The target was a DUF190 domain-containing protein from Alphaproteobacteria.

Target sequence: MTTLNETEGEILTFWTQQDRMHGHQPLGQWLFGEIERHGIEGATLSGGLIGRGHDGMTHAMTLMDVAGQPLQITVIASTEKIDRLLTALSGRNLALFYSRTPARFATL

Starting antibody Fv, with VH and VL each numbered sequentially: VH: QVQLQESGAGLVKPSETLSLTCGVAGGSVSGHNLSWIRQPPGKGLEWIGEITSSGKTNYNPSLKSRVTISVDTSKSQFSLKLSSVTAADTAVYYCARLDSDGETVELREYWGQGTLVTVSS VL: DIQMTQSPSILSASVGDRVTITCRASQSIGEFLAWYQQKPGKAPTLVIYDADNLASGVPSRFSGTESGTEFTLTISSLQPDDFATYYCQQKFGLSSTFGQGTKLEIK

Modelled complex:
């Protein structure tokens, strides 16, 4: 296979809700900061209108309340950086559902 | 209220396997990062390795060929095995558990009291 | 492997002094540094986590700072209970490392 200046790594996705807290700040906001602290420059926060999480509960944004909005945080990075991030998050009792998918990535 | 205590043989012969168990009272091992640290008499601390809450092991590169860390959630215990020991492995061995209060973001670490393991013929 | 160079090795001071202990990382470790206090015959106890956060029950005279790869533990007014050995530990890499230690002695 010809090398195309691609990096082997992973897509890491976290699932949470708008109203989840970590300390005094929203979990999603805190997690964005952690991702940046670990040298992962690209992250995407995506919101859904309705979803059923791994906990089996339905979460939804309504016209009167956005607190239940399902959130995804997606990161593409080298496996080493993802391992460092997940190791640092381990043991913090976050109950944070995530998935990892192998990926190759580059900029054109 | 969480208390950790190391247990195992205090004397190990050269070339044998050092085996220690850390019991966790007042809490569990599930959901925590669990580590082993040692300190040769009169010297500094040396990190041996950890097992993360997801079960991934990370070891000190200078020891990794000889180290195994494992967890037994049903007994609320985790263990260290260090194979092919020499006199250089004589040290006080500590176990530790990282705790985090997800609501307040405070970090705590619970350490065992340490147990001296002497490698001698 | 990330090396932690701790200085000084021995620090003599009097009660009431302001003291500082420094660790330098061989590469960037972000904020992922802890400070420990160890008294003779005892296990280490966490003093500072994530470079500048006081651990539970630690007196406010202890503080941590960072600048680049340099980390400092400061005790603003030394008390008799503070004479001990101090270690830094980087928690950034998959393989963690301690500094060599600083023995804080009564002058």
């Amino acid at each position: 296979m010809t090398t195309l200046n691609e990096t082997e790594g992973e897509i890491l996705t976290f699932w949470t809700q708008q109203d989840r807290m970590h300390g005094h700040q929203p979990l999603g906001q805190w997690l964005f900061g952690e991702i940046e602290r670990h040298g992962i420059e690209g992250a995407t926060l995506s919101g859904g209108l309705i979803g059923r999480g791994h906990d089996g509960m339905t979460h939804a944004m309504t016209l009167m309340d956005v607190a239940g909005q399902p959130l995804q945080i997606t990161v593409i990075a080298s496996t080493e950086k993802i391992d460092r991030l997940l190791t640092a998050l381990s043991g913090r009792n976050l109950a944070l559902f995530y998935s990892r998918t192998p990926a190759r990535f580059a900029t054109l | 209220q969480v208390q950790l205590q190391e247990s195992g043989a205090g004397l190990v012969k050269p070339s044998e396997t050092l085996s220690l168990t850390c019991g966790v009272a007042g809490g569990s091992v599930s959901g925590h990062n669990l580590s082993w640290i040692r300190q040769p008499p009169g010297k500094g601390l040396e990190w041996i390795g950890e097992i993360t809450s997801s079960g991934k092991t990370n070891y000190n590169p200078s020891l990794k060929s000889r180290v195994t860390i494992s967890v037994d959630t049903s007994k609320s215990q985790f263990s260290l095995k260090l194979s092919s020991v020499t006199a250089a492995d004589t040290a006080v061995y500590y176990c530790a558990r990282l705790d985090s209060d997800g609501e307040t973001v405070e970090l705590r670490e619970y350490w065992g009291q340490g147990t001296l393991v002497t490698v001698s013929s | 492997d990330i090396q932690m160079t701790q200085s000084p090795s021995i620090l003599s001071a009097s009660v009431g002094d302001r003291v500082t202990i420094t660790c330098r990382a061989s590469q960037s470790i972000g904020e992922f540094l802890a400070w420990y206090q160890q008294k003779p015959g005892k296990a280490p106890t966490l003093v500072i986590y994530d470079a500048d956060n006081l651990a539970s029950g630690v007196p406010s005279r202890f503080s941590g700072t960072e600048s680049g790869t340099e980390f400092t533990l400061t005790i603003s007014s030394l008390q008799p209970d503070d004479f001990a050995t101090y270690y830094c530990q980087q928690k950034f890499g998959l393989s963690s490392t301690f500094g060599q230690g600083t023995k804080l002695e009564i002058k």

All structures and binding effects described here were predicted by computation, and none was measured in a laboratory.

The first candidate combined VH G31I in CDR-H1 with VH L107R in CDR-H3, and the predicted effect was negative. In the starting design, which served as the reference, the glycine grazed target G91 and the leucine rested against target R92. The candidate could not be placed reliably. Bringing two arginines together may have caused repulsion, but neither replacement was tested alone.

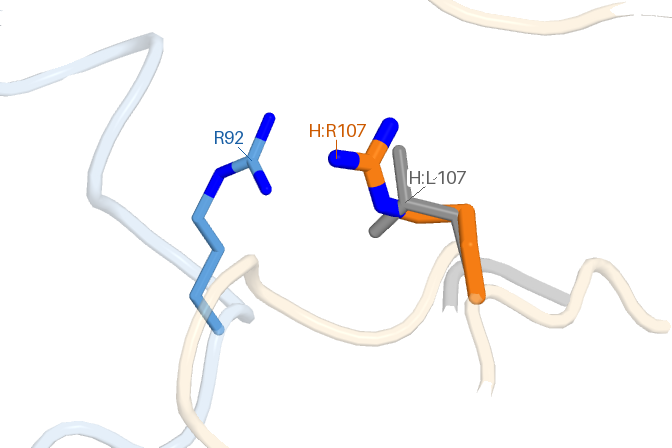
VH L107R is laid onto the reference pose beside target R92, with the old side chain in gray, the new one in orange and the target in blue. Here and below, any dashes link polar atoms that lie close in one sampled model; the discussion ignores those that don't recur across predictions.

Pairing VL E31D in CDR-L1 with VL F92Y in CDR-L3 had a negative predicted effect. The glutamate had formed a salt bridge with target R37, and the phenylalanine had lain against target R84. Aspartate keeps the charge but shortens the reach, while tyrosine adds a hydroxyl. Either could have disturbed the fit, though no dependable structure emerged to show it.

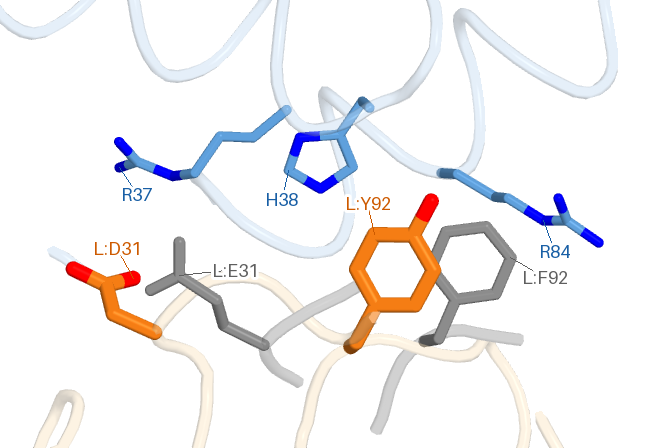
VL E31D and F92Y are shown with target R37, H38 and R84.

For VH E103L in CDR-H3, the predicted effect was negative. The glutamate had only brushed target G23 and H24, and the candidate's position was uncertain, so the contacts did not explain the loss.

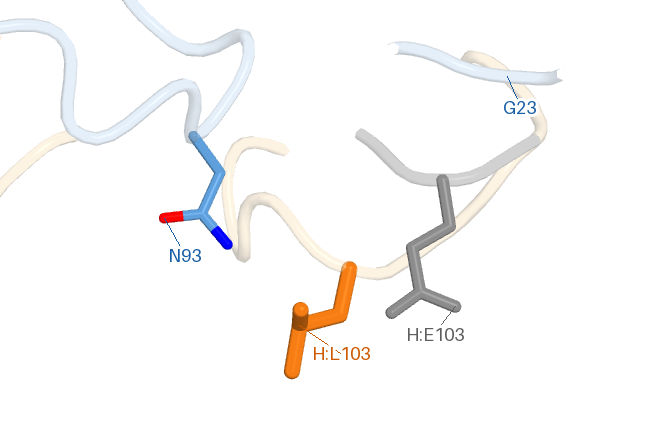
VH E103L is overlaid on the reference pose near target G23 and N93.

VH S54T in CDR-H2 and VL G30H in CDR-L1 together gave a positive predicted effect, and this candidate became the reference. Neither original residue had held a steady contact. The threonine now skimmed target Y98, and the histidine target R37 and G39. Elsewhere, VH T52 settled against target T87 and VL D50 gained a salt bridge to target R37, while VH N33 lost its hydrogen bond to the backbone of target S90. The benefit may therefore have come from a resettling of the wider interface.

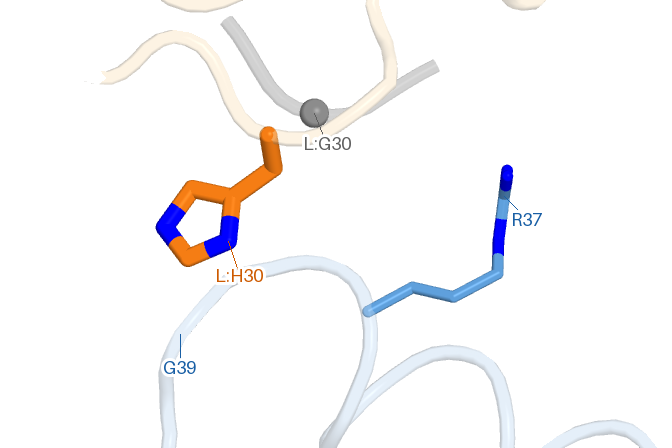
VL G30H is shown with target R37 and G39.

The replacement VL F32I in CDR-L1 was predicted to have a negative effect. The aromatic ring had covered both R37 and H38 on a target helix, whereas isoleucine reached only H38. VL H30 gained packing against target R37, but VL E31 lost it. A broad, flat side chain seemed to span this patch better than a smaller, branched one.

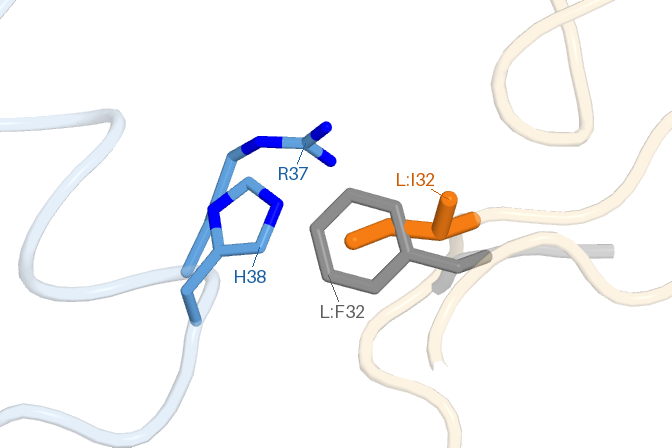
VL F32I appears beside target R37 and H38.

A candidate carrying VH R108K in CDR-H3 and VL E31M had a strongly negative predicted effect. VH R108 had made no lasting contact, while VL E31 had paired with target R37. No trustworthy complex was obtained. Loss of the salt bridge with an uncharged methionine in place was the likelier cause, although the lysine could have contributed.

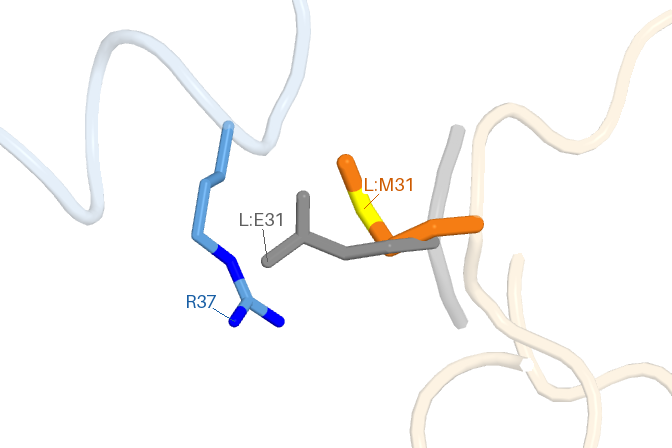
VL E31M is shown with target R37.

With VL E31R alone, the predicted effect was strongly negative. This replacement put a positive side chain where glutamate had complemented target R37, and the binding arrangement became uncertain. The result suggested that the position needed an acidic partner for that arginine.

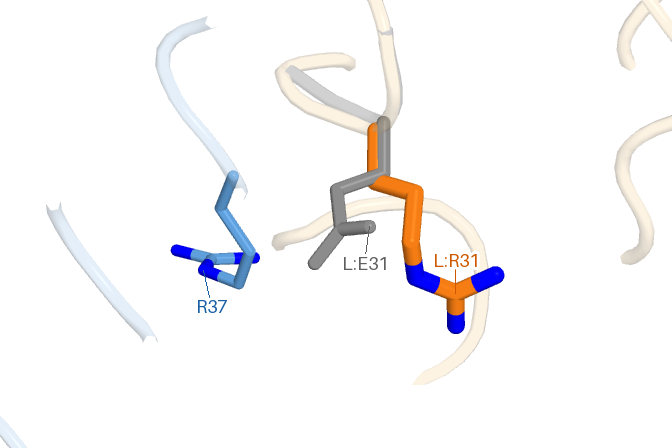
VL E31R is laid onto the reference pose beside target R37.

In CDR-H2, VH T52H produced a large negative predicted effect. Threonine had nestled against target T87, and the histidine candidate found no convincing placement. A rigid, polar ring may have been hard to accommodate against this helix.

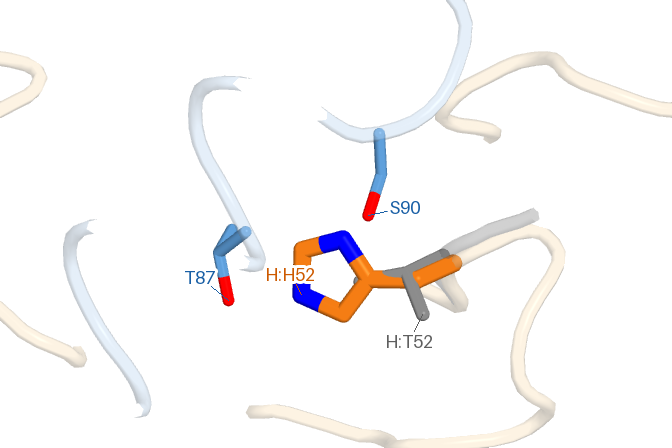
VH T52H is superimposed on the reference pose with target T87 and S90.

The predicted effect of VL F92H was strongly negative. Phenylalanine had offered target R84 a nonpolar aromatic face, a surface that generally suits arginine. Histidine is smaller and more polar and probably served less well, though its own contacts could not be established.

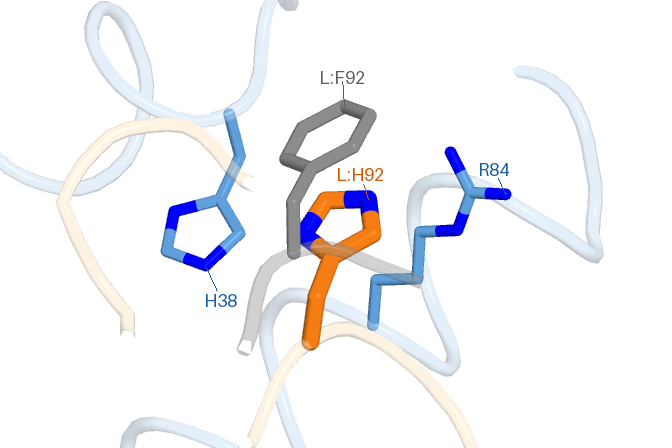
VL F92H is shown with target H38 and R84.

VH S100E in CDR-H3 had a positive predicted effect and was carried into the reference. Serine had simply rested against target R92. Glutamate kept that packing and added both a salt bridge to the same arginine and a hydrogen bond to target H22. Its length and negative charge appeared well suited to linking these two target loops.

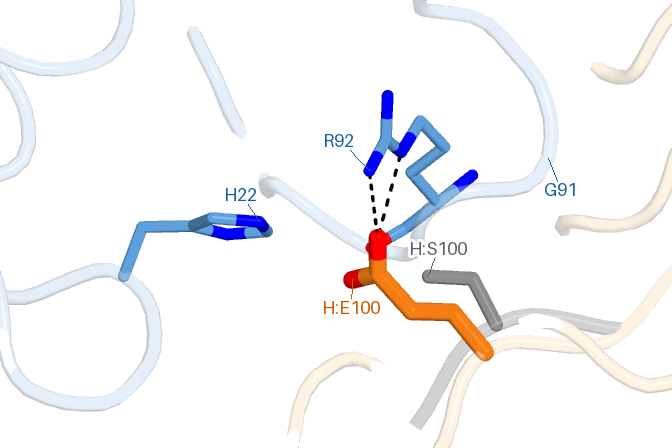
VH S100E appears with target H22, G91 and R92.

When VH H32Q in CDR-H1 was combined with VL F92E, the predicted effect was strongly negative. The histidine had lightly touched target G91, the phenylalanine had packed against target R84, and the candidate gave no reliable pose. Glutamate might have been expected to suit an arginine, but the outcome, like that of VL F92H, was consistent with a need for the nonpolar ring. The share due to VH H32Q remained unknown.

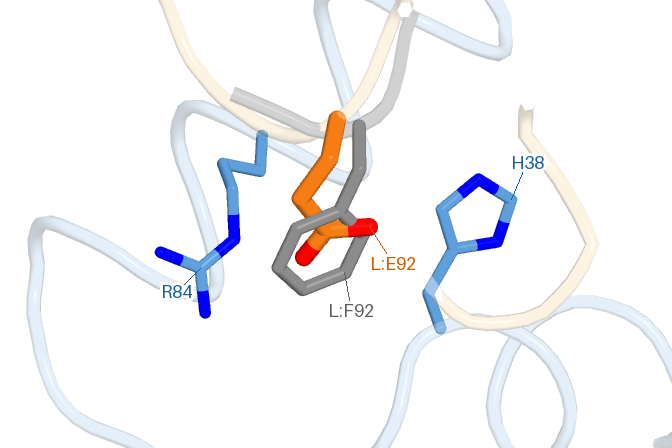
VL F92E is overlaid on the reference pose near target H38 and R84.

For VH N33H in CDR-H1, the predicted effect was positive, and the candidate became the reference. Asparagine had by then been hydrogen-bonded to target S90 and to the backbone of target T87. Histidine kept the bond and the packing at S90 but gave up the backbone bond. Its ring may have fitted the surface better, although the contacts alone did not account for the gain.

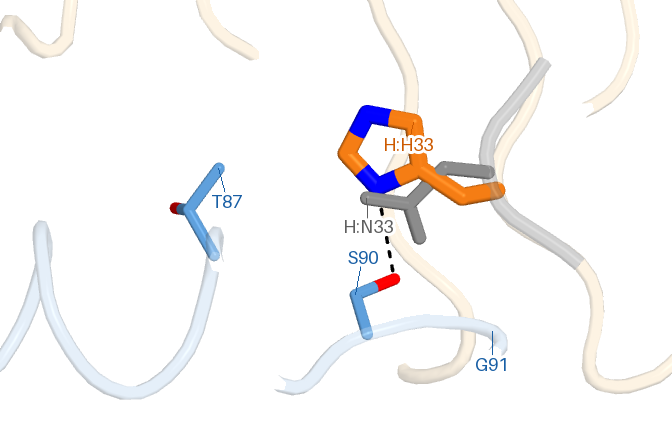
VH N33H is shown with target T87, S90 and G91.

Restoring the original glycine with VL H30G was predicted to be neutral, and the reference kept its histidine. Glancing contacts with target R37, H38 and G39 disappeared, while VH L107 gained packing against target R92. The histidine thus seemed dispensable in this background, which hinted that VH S54T had mattered more in the earlier pair.

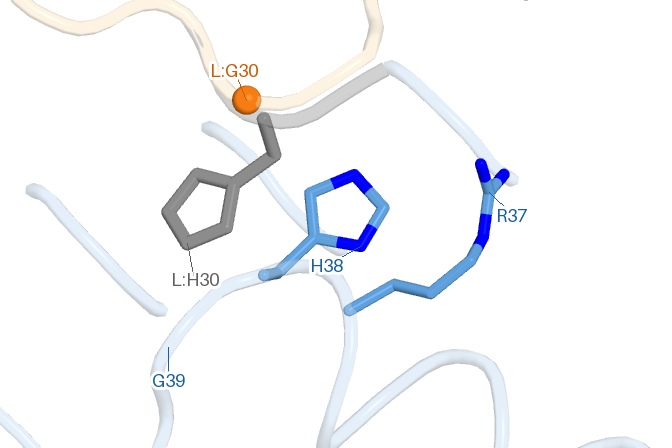
VL H30G appears beside target R37, H38 and G39.

VH T52L left predicted binding essentially unchanged and was not retained. Leucine lay against target T87 and S90 as threonine had, although VH K56 lost its contact with target D83. Since a larger aliphatic residue was tolerated, the earlier penalty for histidine here probably reflected shape or polarity more than size alone.

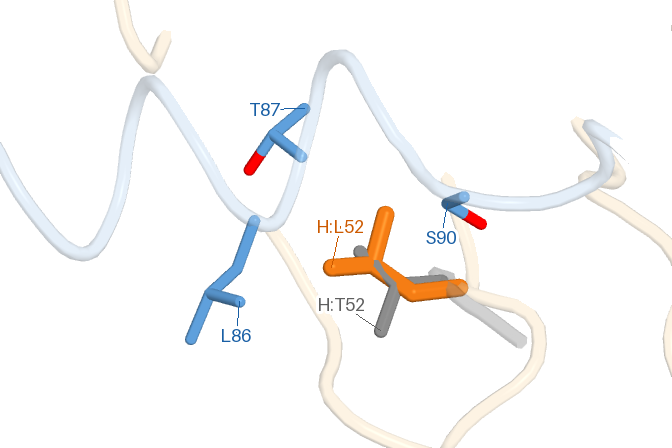
VH T52L is shown with target L86, T87 and S90.

Together, VH E103Q in CDR-H3 and VL D50L in CDR-L2 gave a large negative predicted effect. The glutamate had only grazed target G23 and H24, whereas the aspartate had formed a salt bridge with target R37. The candidate could not be positioned with confidence. Leucine cannot make that bridge, which offered a plausible cause, but VH E103L had also been unfavorable, so the loss of either acid may have mattered.

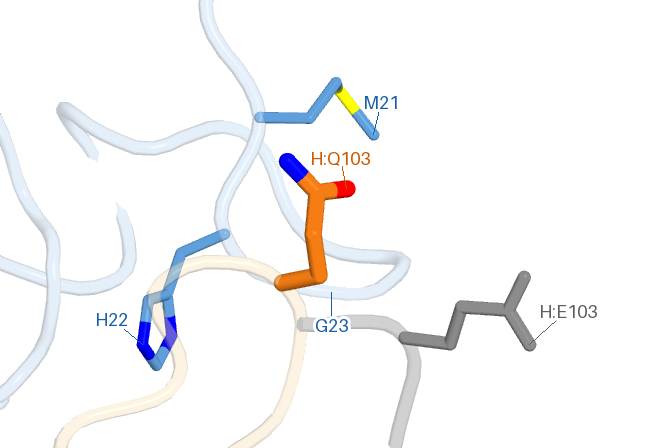
VH E103Q is laid onto the reference pose near target M21, H22 and G23.

The replacement VH S53G in CDR-H2 had a strongly negative predicted effect. Serine had packed against target S90 and hydrogen-bonded to it through both backbone and side chain. Glycine kept only a faint contact, and VH H33 also lost its packing there. The serine hydroxyl probably helped to hold both binder loops against this part of the target.

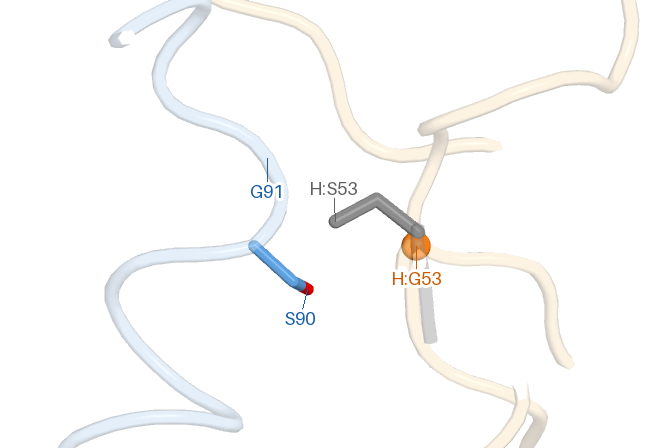
VH S53G is shown with target S90 and G91.

The best design overall was the last reference, which carried VH N33H, S54T and S100E together with VL G30H. It was predicted to bind far better than the starting design, and its interface was modelled with moderate confidence.

Final sequence: VH: QVQLQESGAGLVKPSETLSLTCGVAGGSVSGHHLSWIRQPPGKGLEWIGEITSTGKTNYNPSLKSRVTISVDTSKSQFSLKLSSVTAADTAVYYCARLDEDGETVELREYWGQGTLVTVSS VL: DIQMTQSPSILSASVGDRVTITCRASQSIHEFLAWYQQKPGKAPTLVIYDADNLASGVPSRFSGTESGTEFTLTISSLQPDDFATYYCQQKFGLSSTFGQGTKLEIK

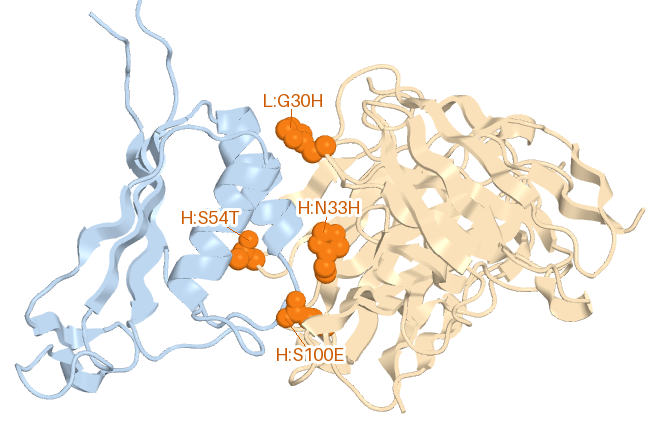
The whole final complex is shown with the target in pale blue, the binder in pale orange and the side chains that differ from the start as orange spheres.

Taken together, the predictions favored a binder that met this target's arginines with acidic and aromatic side chains. Among the acids, VL E31 and D50 paired with target R37, and VH E100 linked target R92 and H22. Phenylalanine was preferred at VL 32, across target R37 and H38, and at VL 92, against target R84. Around target T87 and S90, the favored arrangement was a hydrogen-bonding serine at VH 53, histidine at VH 33, and either threonine or leucine at VH 52. The clearest things to avoid were a positive charge at VL 31, histidine at VL 92 or VH 52, and glycine at VH 53, with smaller predicted penalties for isoleucine at VL 32 and leucine at VH 103.